Interviewer: A methionine in a loop, surrounded by leucines and phenylalanines, marks this site on a PsbP C-terminal domain-containing protein from Bacteroidota. The design is a helical minibinder of 71 residues.

The target's sequence is: MKKTTMLIAMILIASAGYSQNFVPRTGGHCFTMDIPDYMSKSYDLNDVASLQYQNKVKEAYVIAIVDEKDQLENLGMKFQNASEFLTFFLKNYPPDVSEKQVSEPVAFESNGTGFAQAELTWTDEDASFYMLVCCAETQGHFYKILCWTLAGYKDLLKDDFQKIARSLKE

The starting binder is: MTPEQRAKRRARKEFYFRVSIMSYAEAVEAIREYRASGDDDDDDELSPYAIIIALLEGAGISREKAERILE

How does it sit against that methionine, M77?

Designer: The binder's second helix lies against the patch around the target's M77, while its first runs past the target's Y93 and P95. All structures and outcomes here are computed predictions, with nothing measured. Each step is compared with the working design, the best so far.

Interviewer: What does the binder mutation Y24L do?

Designer: Predicted affinity is much lower. Y24, on the second helix, rests against the target's L72, M77, F85 and F88, and its backbone hydrogen-bonds to D67. Leucine keeps that bond and picks up contact with the target's F79 and D67, but loses F85. A short, branched side chain probably fits this aromatic patch less well.

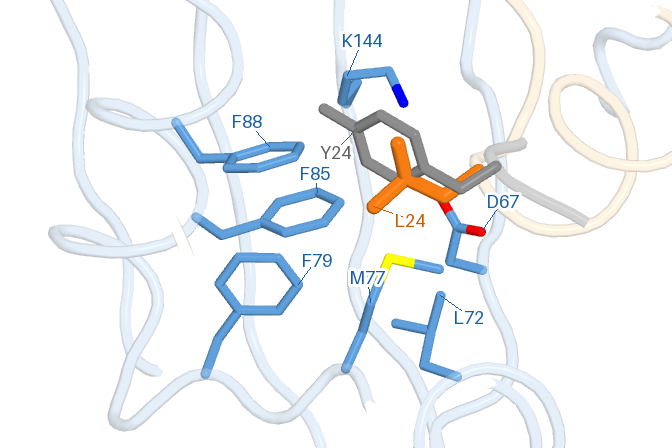
Y24L near the target's M77, F79, F85 and F88, with the old side chain gray, the new one orange and target residues blue. Dashes in these pictures mark polar contacts in a single prediction; the discussion ignores those that don't recur across predictions.

Interviewer: And Y24M?

Designer: The modelled interface deteriorates. Methionine still touches the target's L72, M77 and F88, but it too misses F85. Flexibility seems not to make up for a broad ring.

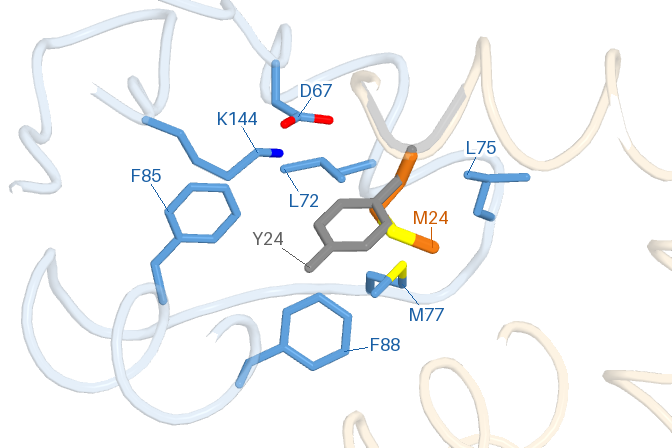
Y24M with the target's L72, M77, F85 and F88.

Interviewer: What about Y24F?

Designer: It is predicted to be damaging. Phenylalanine keeps all of tyrosine's contacts, including the target's F85, so losing that contact cannot be the whole story. The hydroxyl may matter, though the contacts don't show how.

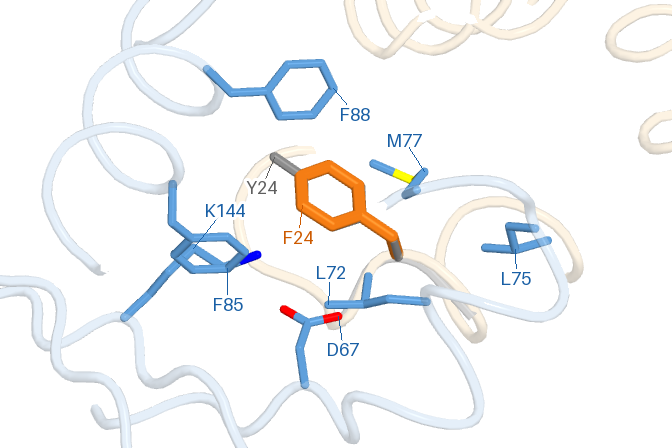
Y24F among the target's D67, L72, M77, F85 and F88.

Interviewer: Next door on that helix, how does A25I fare?

Designer: The modelled interface deteriorates sharply. Alanine sits against the target's Q71, whereas with isoleucine the binder cannot be placed reliably. Crowding is a plausible cause, but there are no dependable new contacts to check.

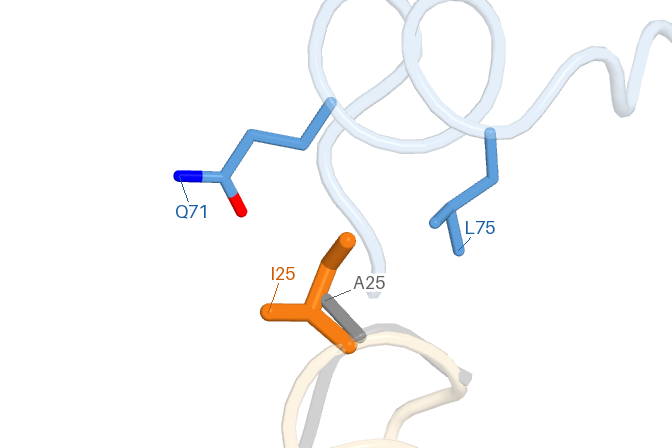
A25I beside the target's Q71 and L75.

Interviewer: What happens with I21Q, at the end of the first helix?

Designer: It is predicted to be tolerated, with no clear change. Isoleucine lies against the target's N46, I63, Y93 and L146. Glutamine gives up the packing against N46, keeps the backbone hydrogen bond to it, and adds a hydrogen bond to Y93. The trade appears even, and I21 stays.

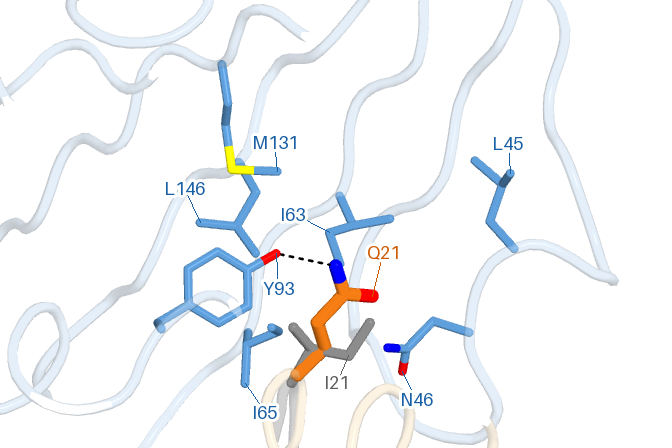
I21Q with the target's N46, I63, Y93 and L146.

Interviewer: And F17Y, a turn earlier?

Designer: Predicted affinity is about the same. Either ring rests on the target's P95, as aromatic rings often do on proline, and the hydroxyl finds no new partner. The working design keeps F17.

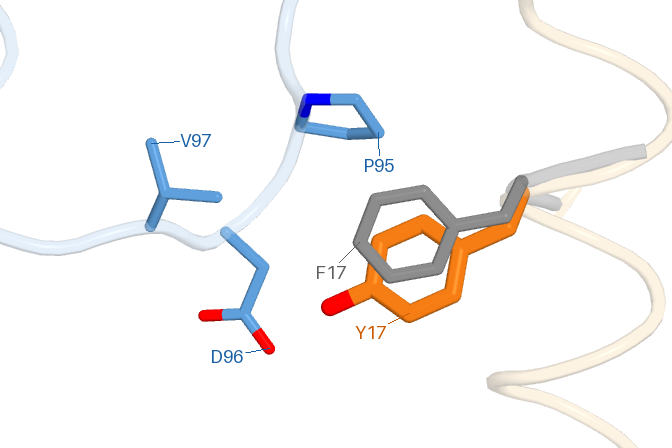
F17Y near the target's P95, D96 and V97.

Interviewer: What of R10K, further back on that helix?

Designer: The modelled interface is essentially unchanged. Arginine only grazes the target's E125, and lysine makes no lasting contact, so there is probably little to lose. This mutation is not kept either.

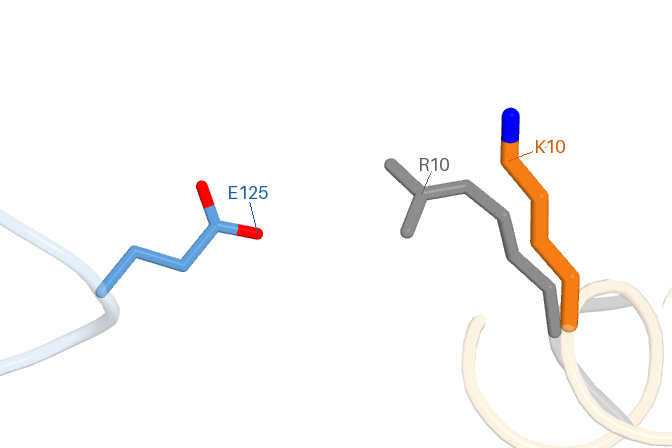
R10K and the target's E125.

Interviewer: How does Y24A compare?

Designer: Predicted affinity is lower. Alanine keeps the backbone bond to the target's D67, but its packing shrinks to M77 alone. The binder's R18 also loses its salt bridge to the target's D47, and I21 its hydrogen bond to N46. An underfilled patch is a reasonable inference, although size cannot explain why leucine costs more.

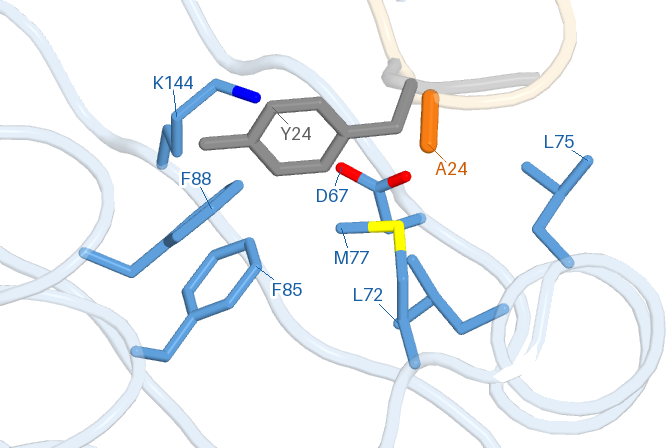
Y24A facing the target's L72, M77, F85 and F88.

Interviewer: On the third helix, what does I52F do?

Designer: The modelled interface improves greatly, and this becomes the working design. The contacts don't explain it: neither side chain touches the target consistently, and the binder's L56 even loses contact with the target's M77. The larger ring may change how the binder's own helices pack, but that is conjecture.

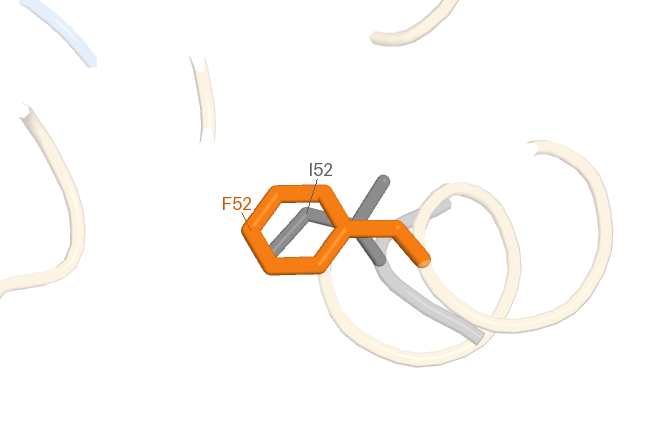
I52F, with no target residue close enough to be drawn.

Interviewer: With F52 in place, what about Y16F?

Designer: That mutation is predicted to be damaging. Both rings sit on the target's P95 from the first helix, so the contacts offer no reason. Only the hydroxyl is removed, which suggests it has some role.

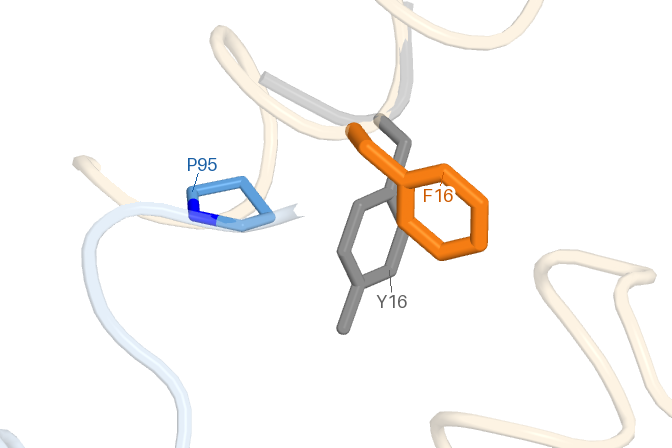
Y16F against the target's P95.

Interviewer: How does Y24M behave in this background?

Designer: Predicted affinity is again lower. Methionine misses the target's F85, as before. The binder's L56 and I61 gain contact with the target's M77, but its S20 comes away from the target's P95, and its L55 from N92. The new contacts apparently do not compensate.

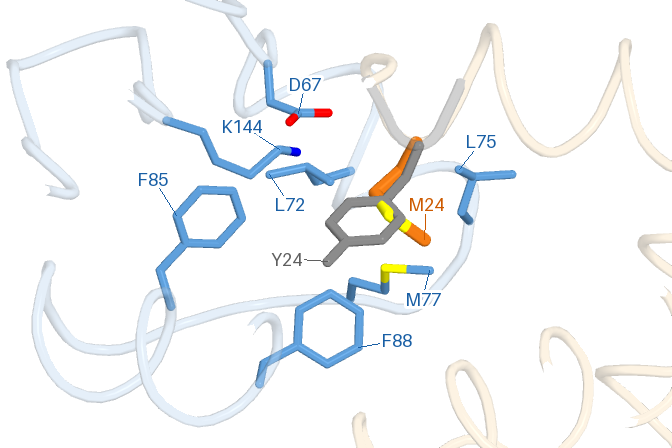
Y24M in the F52 design, with the target's L72, M77, F85 and F88.

Interviewer: And S20G, on the first helix?

Designer: The modelled interface deteriorates. Serine nestles against the target's P95, while glycine only brushes F89 and Y93. The binder's K13 and F17 gain contacts along the target's P94 to V97 loop, yet removing the side chain probably leaves a gap, and glycine tends to loosen helices.

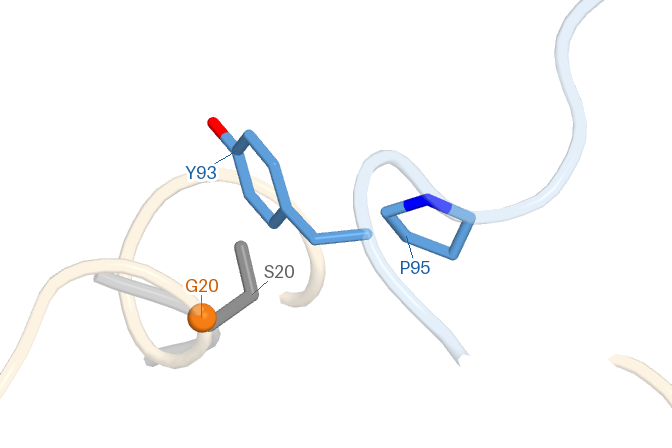
S20G beside the target's Y93 and P95.

Interviewer: What does A25I do alongside F52?

Designer: It is predicted to be very damaging. Isoleucine now has a discernible position, touching the target's L75 where alanine touches Q71, and the binder's L55 loses the target's N92. Both results would fit a space too tight for a bulky, branched residue.

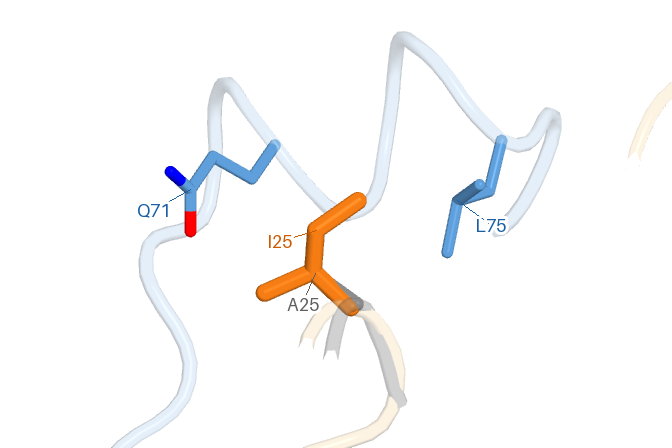
A25I in the F52 design, near the target's Q71 and L75.

Interviewer: What about E26R, the next residue along?

Designer: Predicted affinity is lower. Glutamate lies against the target's V48, which arginine scarcely reaches, and the binder's S20 loses the target's P95. The charge reverses too, but no salt bridge is made or broken, so poorer packing is the more direct inference.

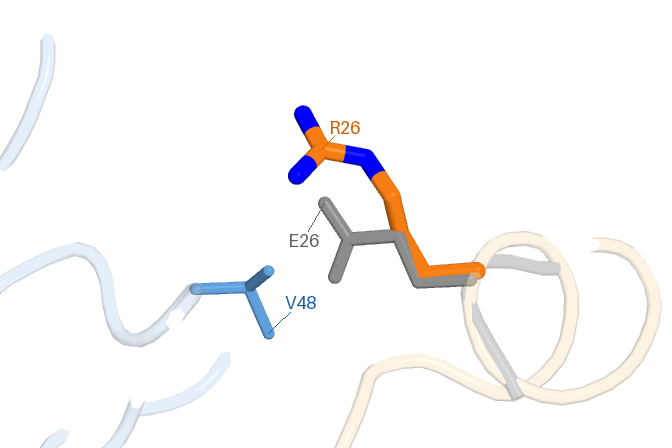
E26R next to the target's V48.

Interviewer: And Y24I?

Designer: The modelled interface deteriorates. Like leucine, isoleucine keeps the backbone bond to the target's D67 and reaches F79 instead of F85. The binder's L56 and I61 meet the target's M77, while A59 leaves it. Being hydrophobic is seemingly not enough here.

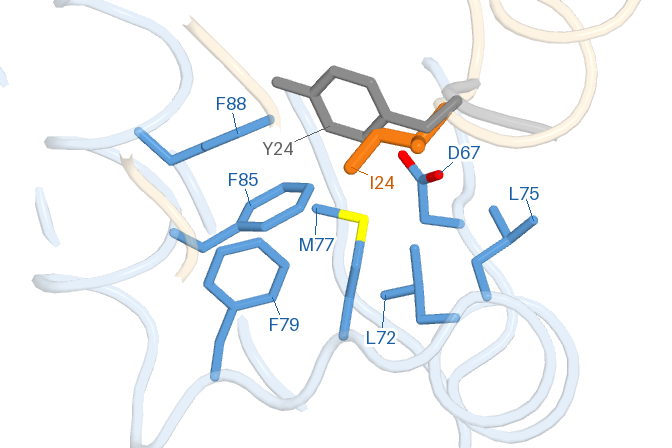
Y24I among the target's L72, M77, F79, F85 and F88.

Interviewer: How does I21Q fare with F52 present?

Designer: It is predicted to be advantageous, and joins the working design. The exchange is the same as before: glutamine stops packing against the target's N46, stays against I63, Y93 and L146, and hydrogen-bonds to Y93. Its methylenes can cover hydrophobic surface while its amide finds a polar partner. Since the same mutation is neutral with I52, the benefit appears to depend on the background, for reasons these contacts don't reveal.

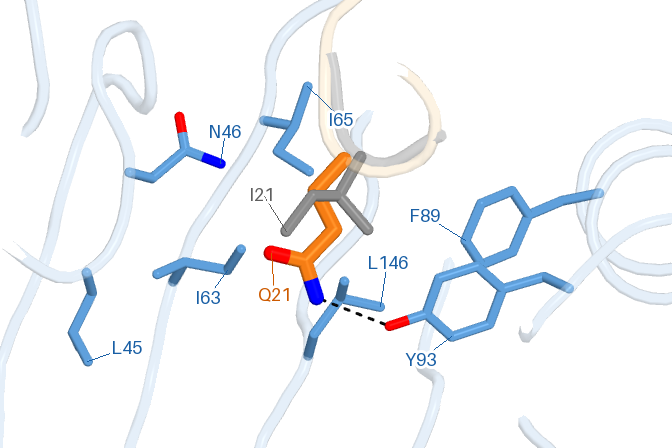
I21Q in the F52 design, with the target's N46, I63, Y93 and L146.

Interviewer: Which design comes out best overall?

Designer: The one carrying I52F and I21Q. Its predicted affinity is much higher than the starting binder's, and its interface is modelled with confidence, though whether it really binds is unknown.

Its sequence is: MTPEQRAKRRARKEFYFRVSQMSYAEAVEAIREYRASGDDDDDDELSPYAIFIALLEGAGISREKAERILE

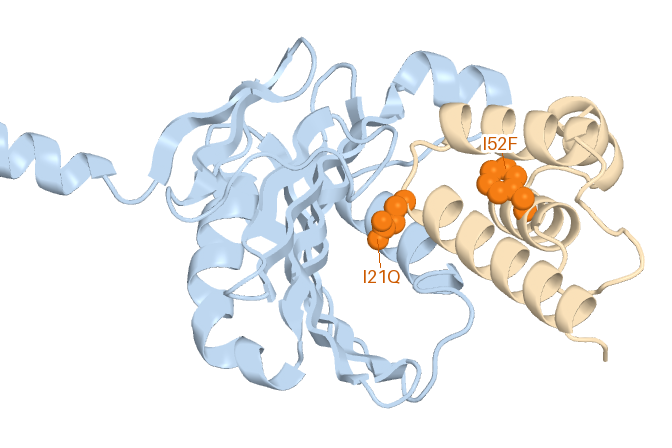
The final complex, with the target pale blue, the binder pale orange and the side chains that differ from the start as orange spheres.

Interviewer: So what does this target want from a binder?

Designer: The predictions favor tyrosine at binder position 24, covering the target's L72, M77, F85 and F88, with its backbone bonded to D67. Beside it, they favor a small alanine at 25 against the target's Q71, and glutamate at 26 against V48.

Around the target's P95, they favor tyrosine at binder position 16, either phenylalanine or tyrosine at 17, and serine at 20. Phenylalanine at 52 gives the largest predicted gain without steady target contact, and in its presence glutamine is preferred at 21, bonding to the target's Y93. The binder's K13 forms a salt bridge with the target's D96, and its V28, L55, A59, I61 and I69 add hydrophobic packing, but these positions are untested.

The predictions argue against replacing Y24, even with phenylalanine, and against isoleucine at 25, arginine at 26, glycine at 20 or removing the hydroxyl from Y16.